Side-chain replacements in a minibinder for a Bacteroidota pyrophosphokinase

The target is 2-amino-4-hydroxy-6-hydroxymethyldihydropteridine pyrophosphokinase from Bacteroidota.

Target sequence: MNRLFLITGGNIGDRKKNLETAAALIQKQIGKIIRLSAMYETEAWGITNQPAFYNQVLEIDTLLSAREVLHLILKIEEEMGRKRTIKNAARIIDIDILFFNNEIINEQNLIIPHPEIANRRFVLLPLLELDPTKLHPVLNKSIRELLAETKDKLKAIPVQTAATSDQSTSK

Starting binder: QSAKTRLERLQREIRELRRLISRDAKAFAKRYKEILKEIDEIANENPDDKEVQAALGEIEFELYDIYREFKRQ

Predicted complex (target, then binder):
Amino acid sequence: MNRLFLITGGNIGDRKKNLETAAALIQKQIGKIIRLSAMYETEAWGITNQPAFYNQVLEIDTLLSAREVLHLILKIEEEMGRKRTIKNAARIIDIDILFFNNEIINEQNLIIPHPEIANRRFVLLPLLELDPTKLHPVLNKSIRELLAETKDKLKAIPVQTAATSDQSTSK
Amino acid sequence: QSAKTRLERLQREIRELRRLISRDAKAFAKRYKEILKEIDEIANENPDDKEVQAALGEIEFELYDIYREFKRQ
């Protein structure tokens, strides 16, 4: 059993529904979702005429290898975006691997841990929500330490959506 | 060095990074992280310069597309 952290994101269409659809496909094809972060809204790097992104981190238990996970991620992205890719300016869905166990992988088309983790609040804040003490296997710093050190100024703000019914009823 | 000169160099570094997409994943990862660091330094040194911030945003969006292309190799 492998512990997998994925990030989903998108900035076109119904962003909440798109991330929910991706999460459902991930659970069907890749592995059991153990925890979901809140969805976070972040500006598209200040680019004029680009909608803000929603991002969400998923913690998953999977029997698949990292390379198998990558192939299925690409399949899910293609399924969700297949018909309407006109330009590079907007995304229906992007799915990336943040961590796979404590492995360090630098292979053709596969870099783990994801190179952006330490540099982006939209990655670190949802990770902090799920596992603040997790160590980055290259940097040997916790998510909490990485967030405290990051120089990223782009705000990532939790989206105030209806809580999942399971979380709401359990409280 | 002026912010303009650093931005022009950064744009050249982005073009060189594109050439690494299919050639050397370890070099790609290293160069990608160096570019992110330089972007953050320029942004922090020029916090109120809207032209610099807009140019950095375009570079970050291009960097994002480069990573998408790398992943799909």
């Amino acid at each position: 059993m492998n512990r997998l952290f994925l990030i989903t994101g998108g900035n076109i269409g119904d962003r909440k529904k798109n991330l929910e659809t991706a999460a459902a496909l991930i659970q069907k094809q890749i592995g059991k979702i153990i925890r979901l972060s809140a969805m976070y809204e972040t500006e598209a790097w200040g680019i004029t005429n680009q909608p803000a992104f929603y991002n969400q981190v998923l913690e998953i238990d999977t029997l698949l290898s990292a390379r198998e996970v990558l192939h299925l991620i690409l399949k899910i992205e293609e399924e969700m975006g297949r018909k309407r890719t006109i330009k590079n300016a907007a995304r229906i869905i992007d799915i990336d691997i943040l961590f796979f166990n404590n492995e360090i992988i630098n292979e053709q088309n596969l870099i783990i841990p994801h190179p952006e983790i330490a540099n982006r609040r939209f990655v670190l804040l949802p990770l902090l929500e799920l596992d603040p003490t997790k160590l980055h296997p290259v940097l040997n710093k916790s998510i909490r330490e990485l967030l405290a050190e990051t120089k990223d100024k782009l705000k990532a703000i939790p989206v105030q959506t209806a809580a999942t019914s399971d979380q709401s009823t359990s409280k | 060095q002026s912010a303009k000169t650093r931005l022009e160099r950064l744009q050249r570094e982005i073009r060189e990074l594109r050439r690494l997409i299919s050639r050397d994943a370890k070099a790609f990862a290293k160069r990608y992280k160096e570019i992110l660091k330089e972007i953050d330094e320029i942004a922090n040194e020029n916090p109120d310069d809207k032209e610099v911030q807009a140019a950095l945003g375009e570079i970050e969006f291009e960097l994002y597309d480069i990573y998408r292309e790398f992943k799909r190799q």

All structures and outcomes here are computed predictions that have not been tested experimentally.

Step 1. F28L and Y64W greatly reduce predicted binding relative to the starting design. Binder Phe28, in helix 2, rests on target Ile111, while binder Tyr64, in helix 3, touches target Trp45 and Arg91 and hydrogen-bonds to Asp94. The variant has no reliable binding pose, so either the smaller leucine or the bulkier tryptophan could be responsible. Both are dropped.

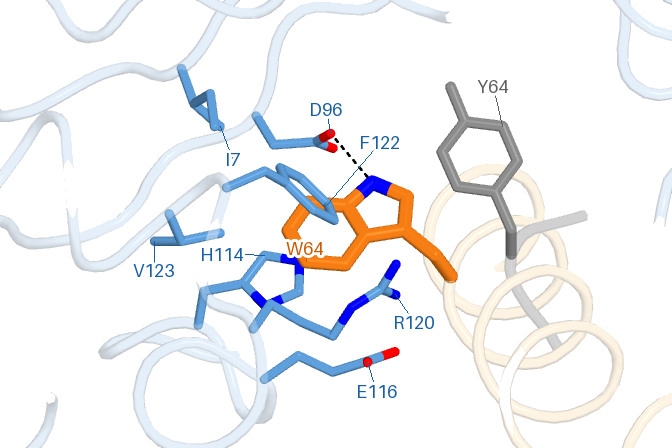
Y64W near target Asp96, His114, Glu116 and Phe122, with the old side chain gray, the new one orange and target residues blue. The close-ups each come from a single predicted structure, whose polar contacts are dashed; a bond that most other predictions lack is treated as absent in the text.

Step 2. The pair Y32N and Y67K is computed to be strongly unfavorable and is discarded. Binder Tyr32 covers target Pro115 and hydrogen-bonds to Glu116, and binder Tyr67 lies against target His114 and Pro115. No dependable pose remains, plausibly because neither polar replacement offers proline a flat ring to pack against.

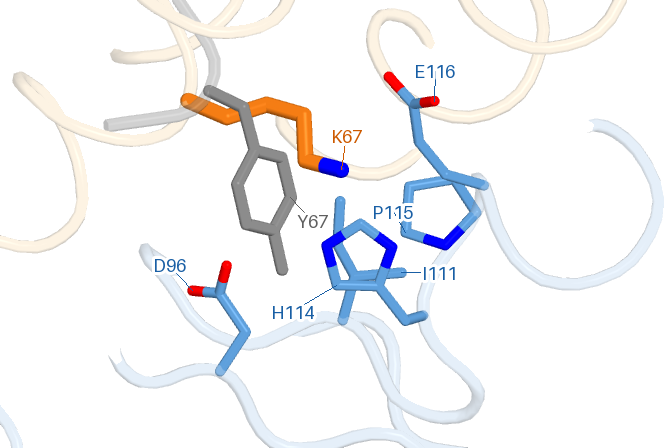
Y67K, overlaid on the earlier pose, with target Asp96, His114 and Pro115.

Step 3. With Y64W and R68K, predicted affinity decreases. Binder Trp64 adds contact with target Phe53 but loses the tyrosine's hydrogen bond to Asp94. Binder Arg68 forms salt bridges with target Asp94 and Asp96, whereas lysine keeps only the first and sits near the target's positive Arg84 and Arg91. These polar losses may outweigh the added packing, and the starting design stays.

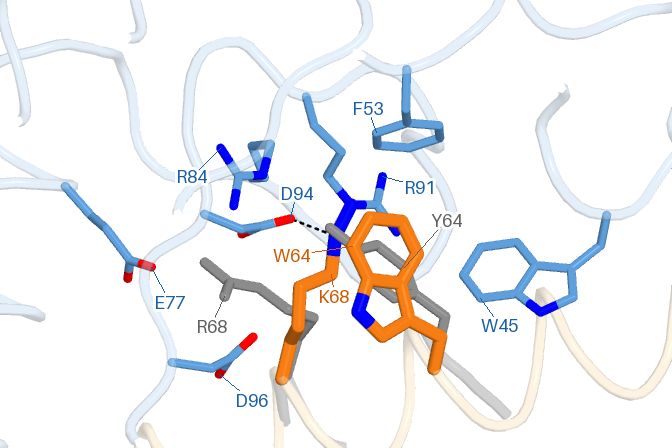
Y64W and R68K among target Phe53, Arg84, Arg91, Asp94 and Asp96.

Step 4. N44H with K71F ranks far worse and is rejected. Binder Asn44 hydrogen-bonds to target Lys153. Binder Lys71 runs along target Leu70 and Leu74, pairs with Glu77 and Asp96, and hydrogen-bonds to the Ile95 backbone. Phenylalanine can supply neither the charge nor that hydrogen bond, which may explain why the variant finds no convincing pose.

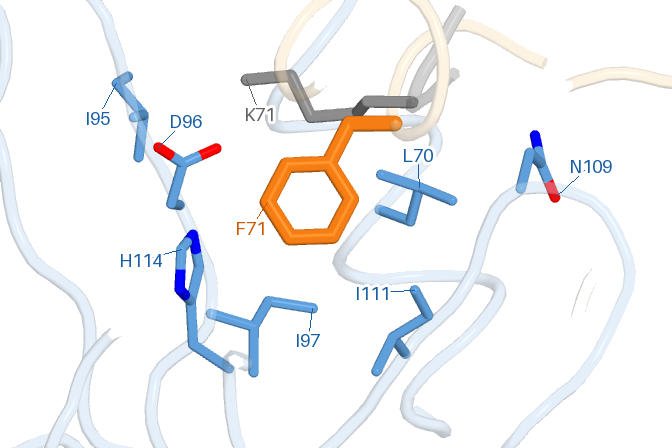
K71F, overlaid on the earlier pose, with target Leu70, Ile95 and Asp96.

Step 5. Y32K, D65S and F70L together are expected to hurt badly. They remove the binder's ring on target Pro115, its salt bridge from Asp65 to target Arg91, and its Phe70 ring on target Asn109, Leu110 and Ile111. The resulting pose is too uncertain to separate these losses, and none of the replacements is kept.

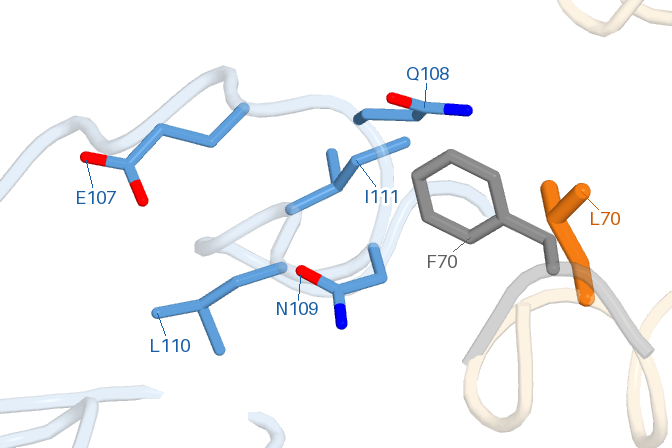
F70L beside target Asn109, Leu110 and Ile111.

Step 6. Predicted binding is sharply reduced by D40E and F70L, so both are dropped. Binder Asp40 hydrogen-bonds to target Asn119 and pairs with Arg120; glutamate keeps the charge but may reach too far. Leucine at binder position 70 again accompanies an unreliable pose. That suggests the ring matters, although F70L is not tested alone.

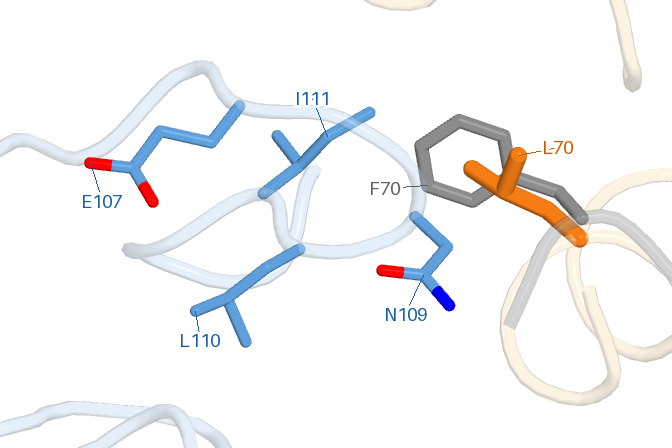
F70L with target Glu107, Asn109, Leu110 and Ile111.

Step 7. E58W and Y67W increase predicted affinity, and this variant becomes the best design so far. Both sit in helix 3. Binder Glu58 only grazes target Ile47, while tryptophan packs against it. Binder Trp67 retains the contacts with target His114 and Pro115, reaches Ile111, and hydrogen-bonds to Asp96 and His114. Its larger ring and polar nitrogen appear to suit this partly polar surface, though the gain may come from either replacement.

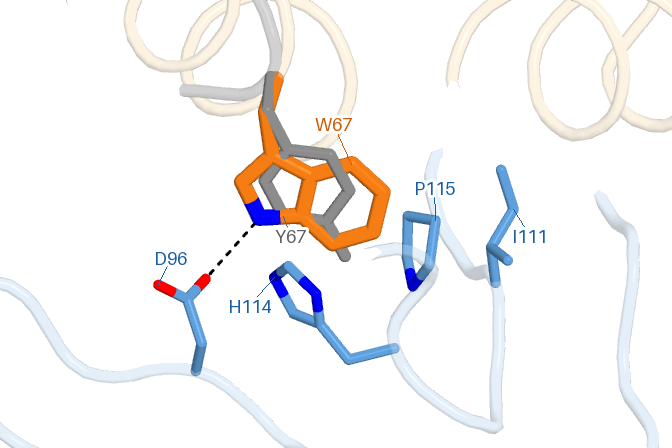
Y67W among target Asp96, Ile111, His114 and Pro115.

Step 8. Adding K37S and L63K is computed to be favorable, and both are carried forward. Binder position 37 only brushes target Asn119, before and after. Binder Leu63 has no consistent partner, but lysine forms a salt bridge with target Glu116. That bridge is the more visible explanation, even though it places a positive charge near target Arg120.

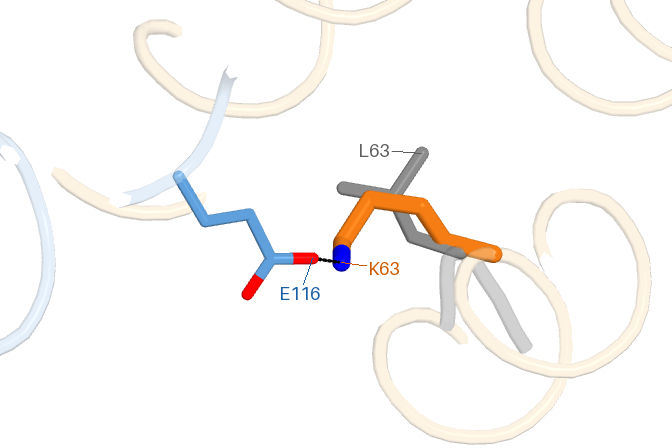
L63K beside target Glu116.

Step 9. A29G and K50Q leave predicted binding essentially unchanged and are not adopted. Glycine gives up most of binder Ala29's contact with target Ile111, and binder position 50 has no steady partner in either form. Meanwhile, binder Tyr64 trades target Asp94 and Asp96 for Glu116. The small methyl contact at position 29 seems dispensable here.

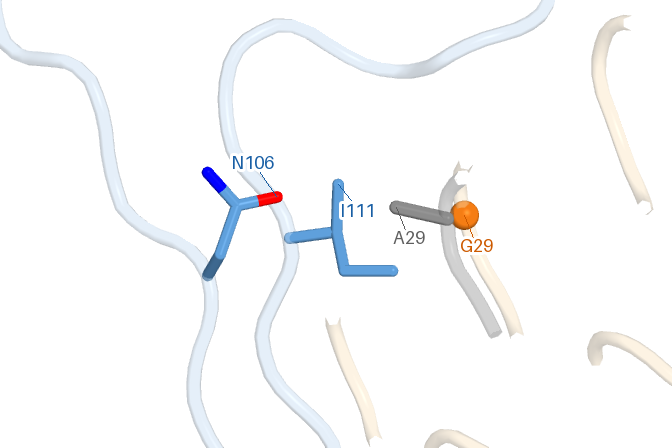
A29G near target Asn106 and Ile111.

Step 10. The combination of D40E, K71A and R72K ranks far worse than the best design so far and is set aside. Alanine cannot maintain binder Lys71's salt bridges to target Glu77 and Asp96. The other replacements preserve charge but alter the binder's reach toward target Arg120 and Glu77. With no trustworthy pose, losing the lysine is a plausible cause, but D40E also appears in step 6.

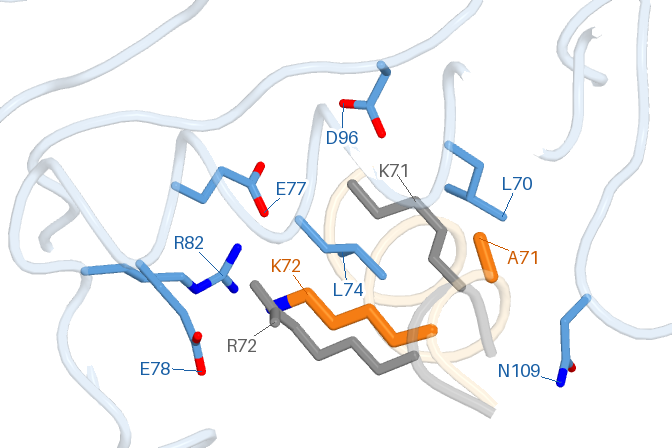
K71A and R72K with target Leu74, Glu77 and Asp96.

Step 11. Predicted affinity decreases steeply with F28I and L56G, and neither is retained. As in step 1, removing the binder's Phe28 ring from target Ile111 coincides with the loss of a credible pose. Binder Leu56 scarcely meets target Trp45, but glycine there could destabilize helix 3, so the cause remains open.

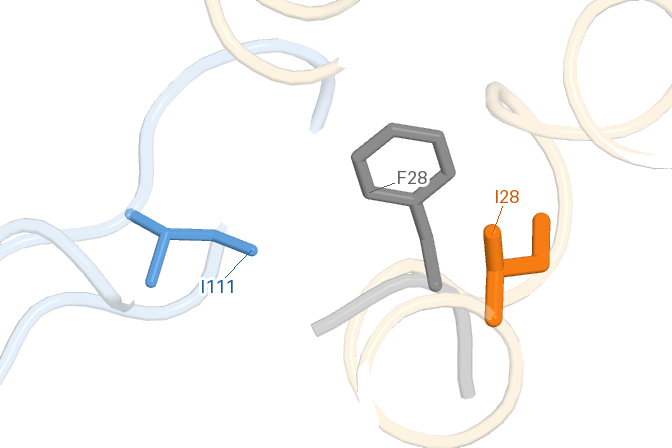
F28I next to target Ile111.

Step 12. R68L with R72H ranks about the same, leaving the best design so far in place. Leucine at binder position 68 loses the salt bridge to target Asp94 but also removes a positive charge near Arg91, effects that may cancel. Binder His72 still rests on target Leu74 and replaces arginine's salt bridge to Glu77 with a hydrogen bond. Neither arginine appears essential in this design.

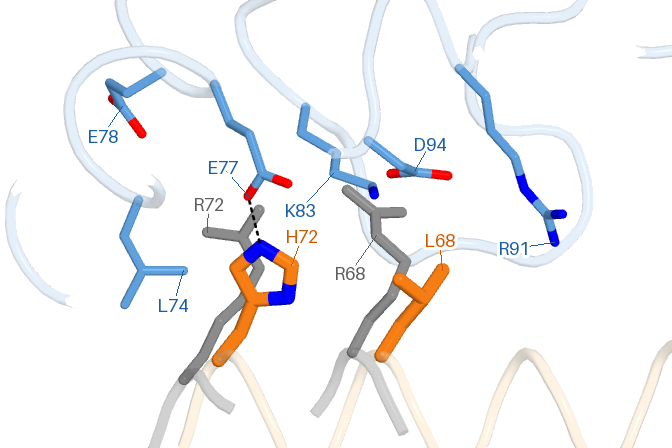
R68L and R72H near target Leu74, Glu77, Arg91 and Asp94.

Step 13. Y32K, L36Q and L56Y are computed to be highly unfavorable and are discarded. Binder Lys32 pairs with target Glu116 but no longer covers Pro115, and binder Gln36 loses leucine's contacts with target Glu116 and Asn119. Binder Tyr56 meets target Lys153. The pose shifts, taking binder Phe28 and Ala29 off target Ile111. The new contacts apparently cannot make up for the lost packing.

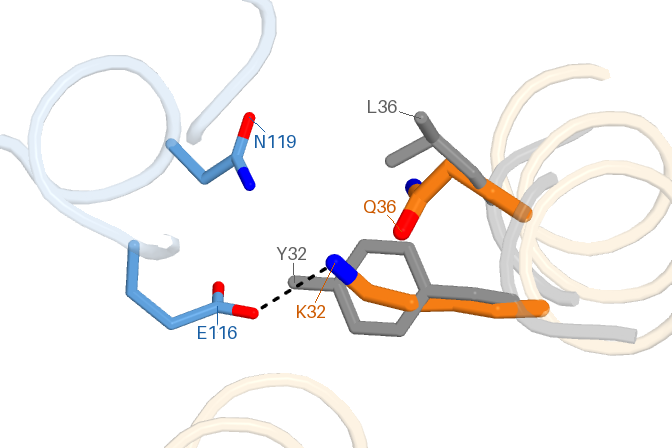
Y32K and L36Q near target Glu116 and Asn119, with the old binder overlaid on the new pose.

Step 14. Predicted binding is about unchanged after K63L and Y64Q, which are not carried forward. Binder position 63 gives up both its bridge to target Glu116 and its unfavorable proximity to Arg120. Binder Gln64 loses the tyrosine's contacts with target Asp94 and Asp96 and only skims Phe53. The contacts do not explain why this costs so little, and they cast doubt on crediting Lys63 alone for step 8.

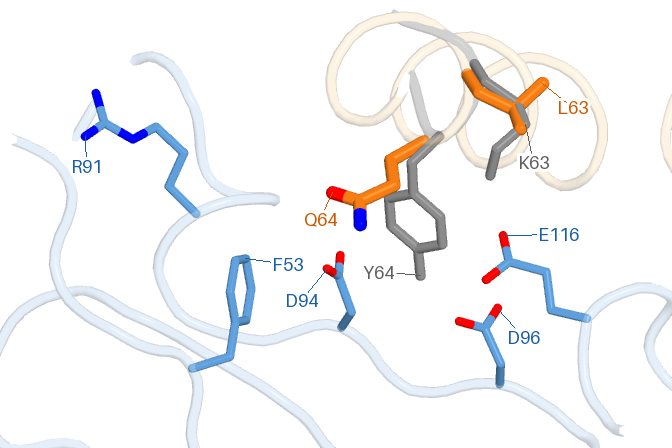
K63L and Y64Q with target Phe53, Asp94, Asp96 and Glu116.

Step 15. K33A, L36S and Q53L are expected to help, and all are kept. Binder Ala33 loses lysine's contact with target Pro115, but its backbone hydrogen-bonds to Asn119. Binder Ser36 still touches target Asn119 and now hydrogen-bonds to Glu116, while binder Tyr32 keeps its packing but loses its own bond to Glu116. Binder Leu53 settles on target Trp45, which glutamine hardly reached. Smaller side chains may let helix 2 sit closer while leucine adds nonpolar contact, but their contributions cannot be separated.

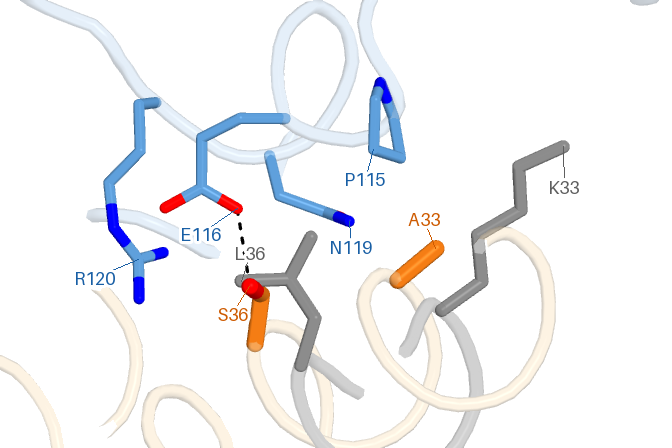
K33A and L36S beside target Pro115, Glu116, Asn119 and Arg120.

The best design overall carries K33A, L36S, K37S, Q53L, E58W, L63K and Y67W. It ranks far better than the start, with a confidently predicted interface.

Final binder: QSAKTRLERLQREIRELRRLISRDAKAFAKRYAEISSEIDEIANENPDDKEVLAALGWIEFEKYDIWREFKRQ

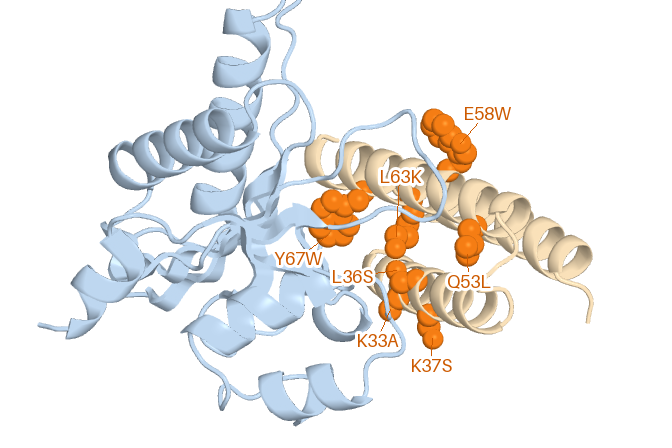
The final complex, with the target pale blue, the binder pale orange and side chains that differ from the start as orange spheres.

The predictions favor aromatic coverage of the target surface from Asn109 to Pro115: binder Phe28 and Phe70 on target Ile111, binder Tyr32 on target Pro115, and binder Trp67 across that patch, hydrogen-bonding to target Asp96 and His114. They also favor nonpolar side chains against the target's Trp45 and Ile47 loop, supplied by binder Leu53 and Trp58.

Among polar contacts, the predictions favor binder Lys71 between target Glu77 and Asp96, binder Asp40 beside target Arg120, and small residues at binder positions 33 and 36 near target Glu116 and Asn119. Binder positions 29, 63, 64, 68 and 72 tolerate some changes, although both variants with Trp64 rank worse.

The changes to avoid are removing the rings at binder positions 28, 32, 67 and 70, removing the charge at 71, and lengthening Asp40. Each appears only alongside other replacements, so these cautions are inferences from combined changes.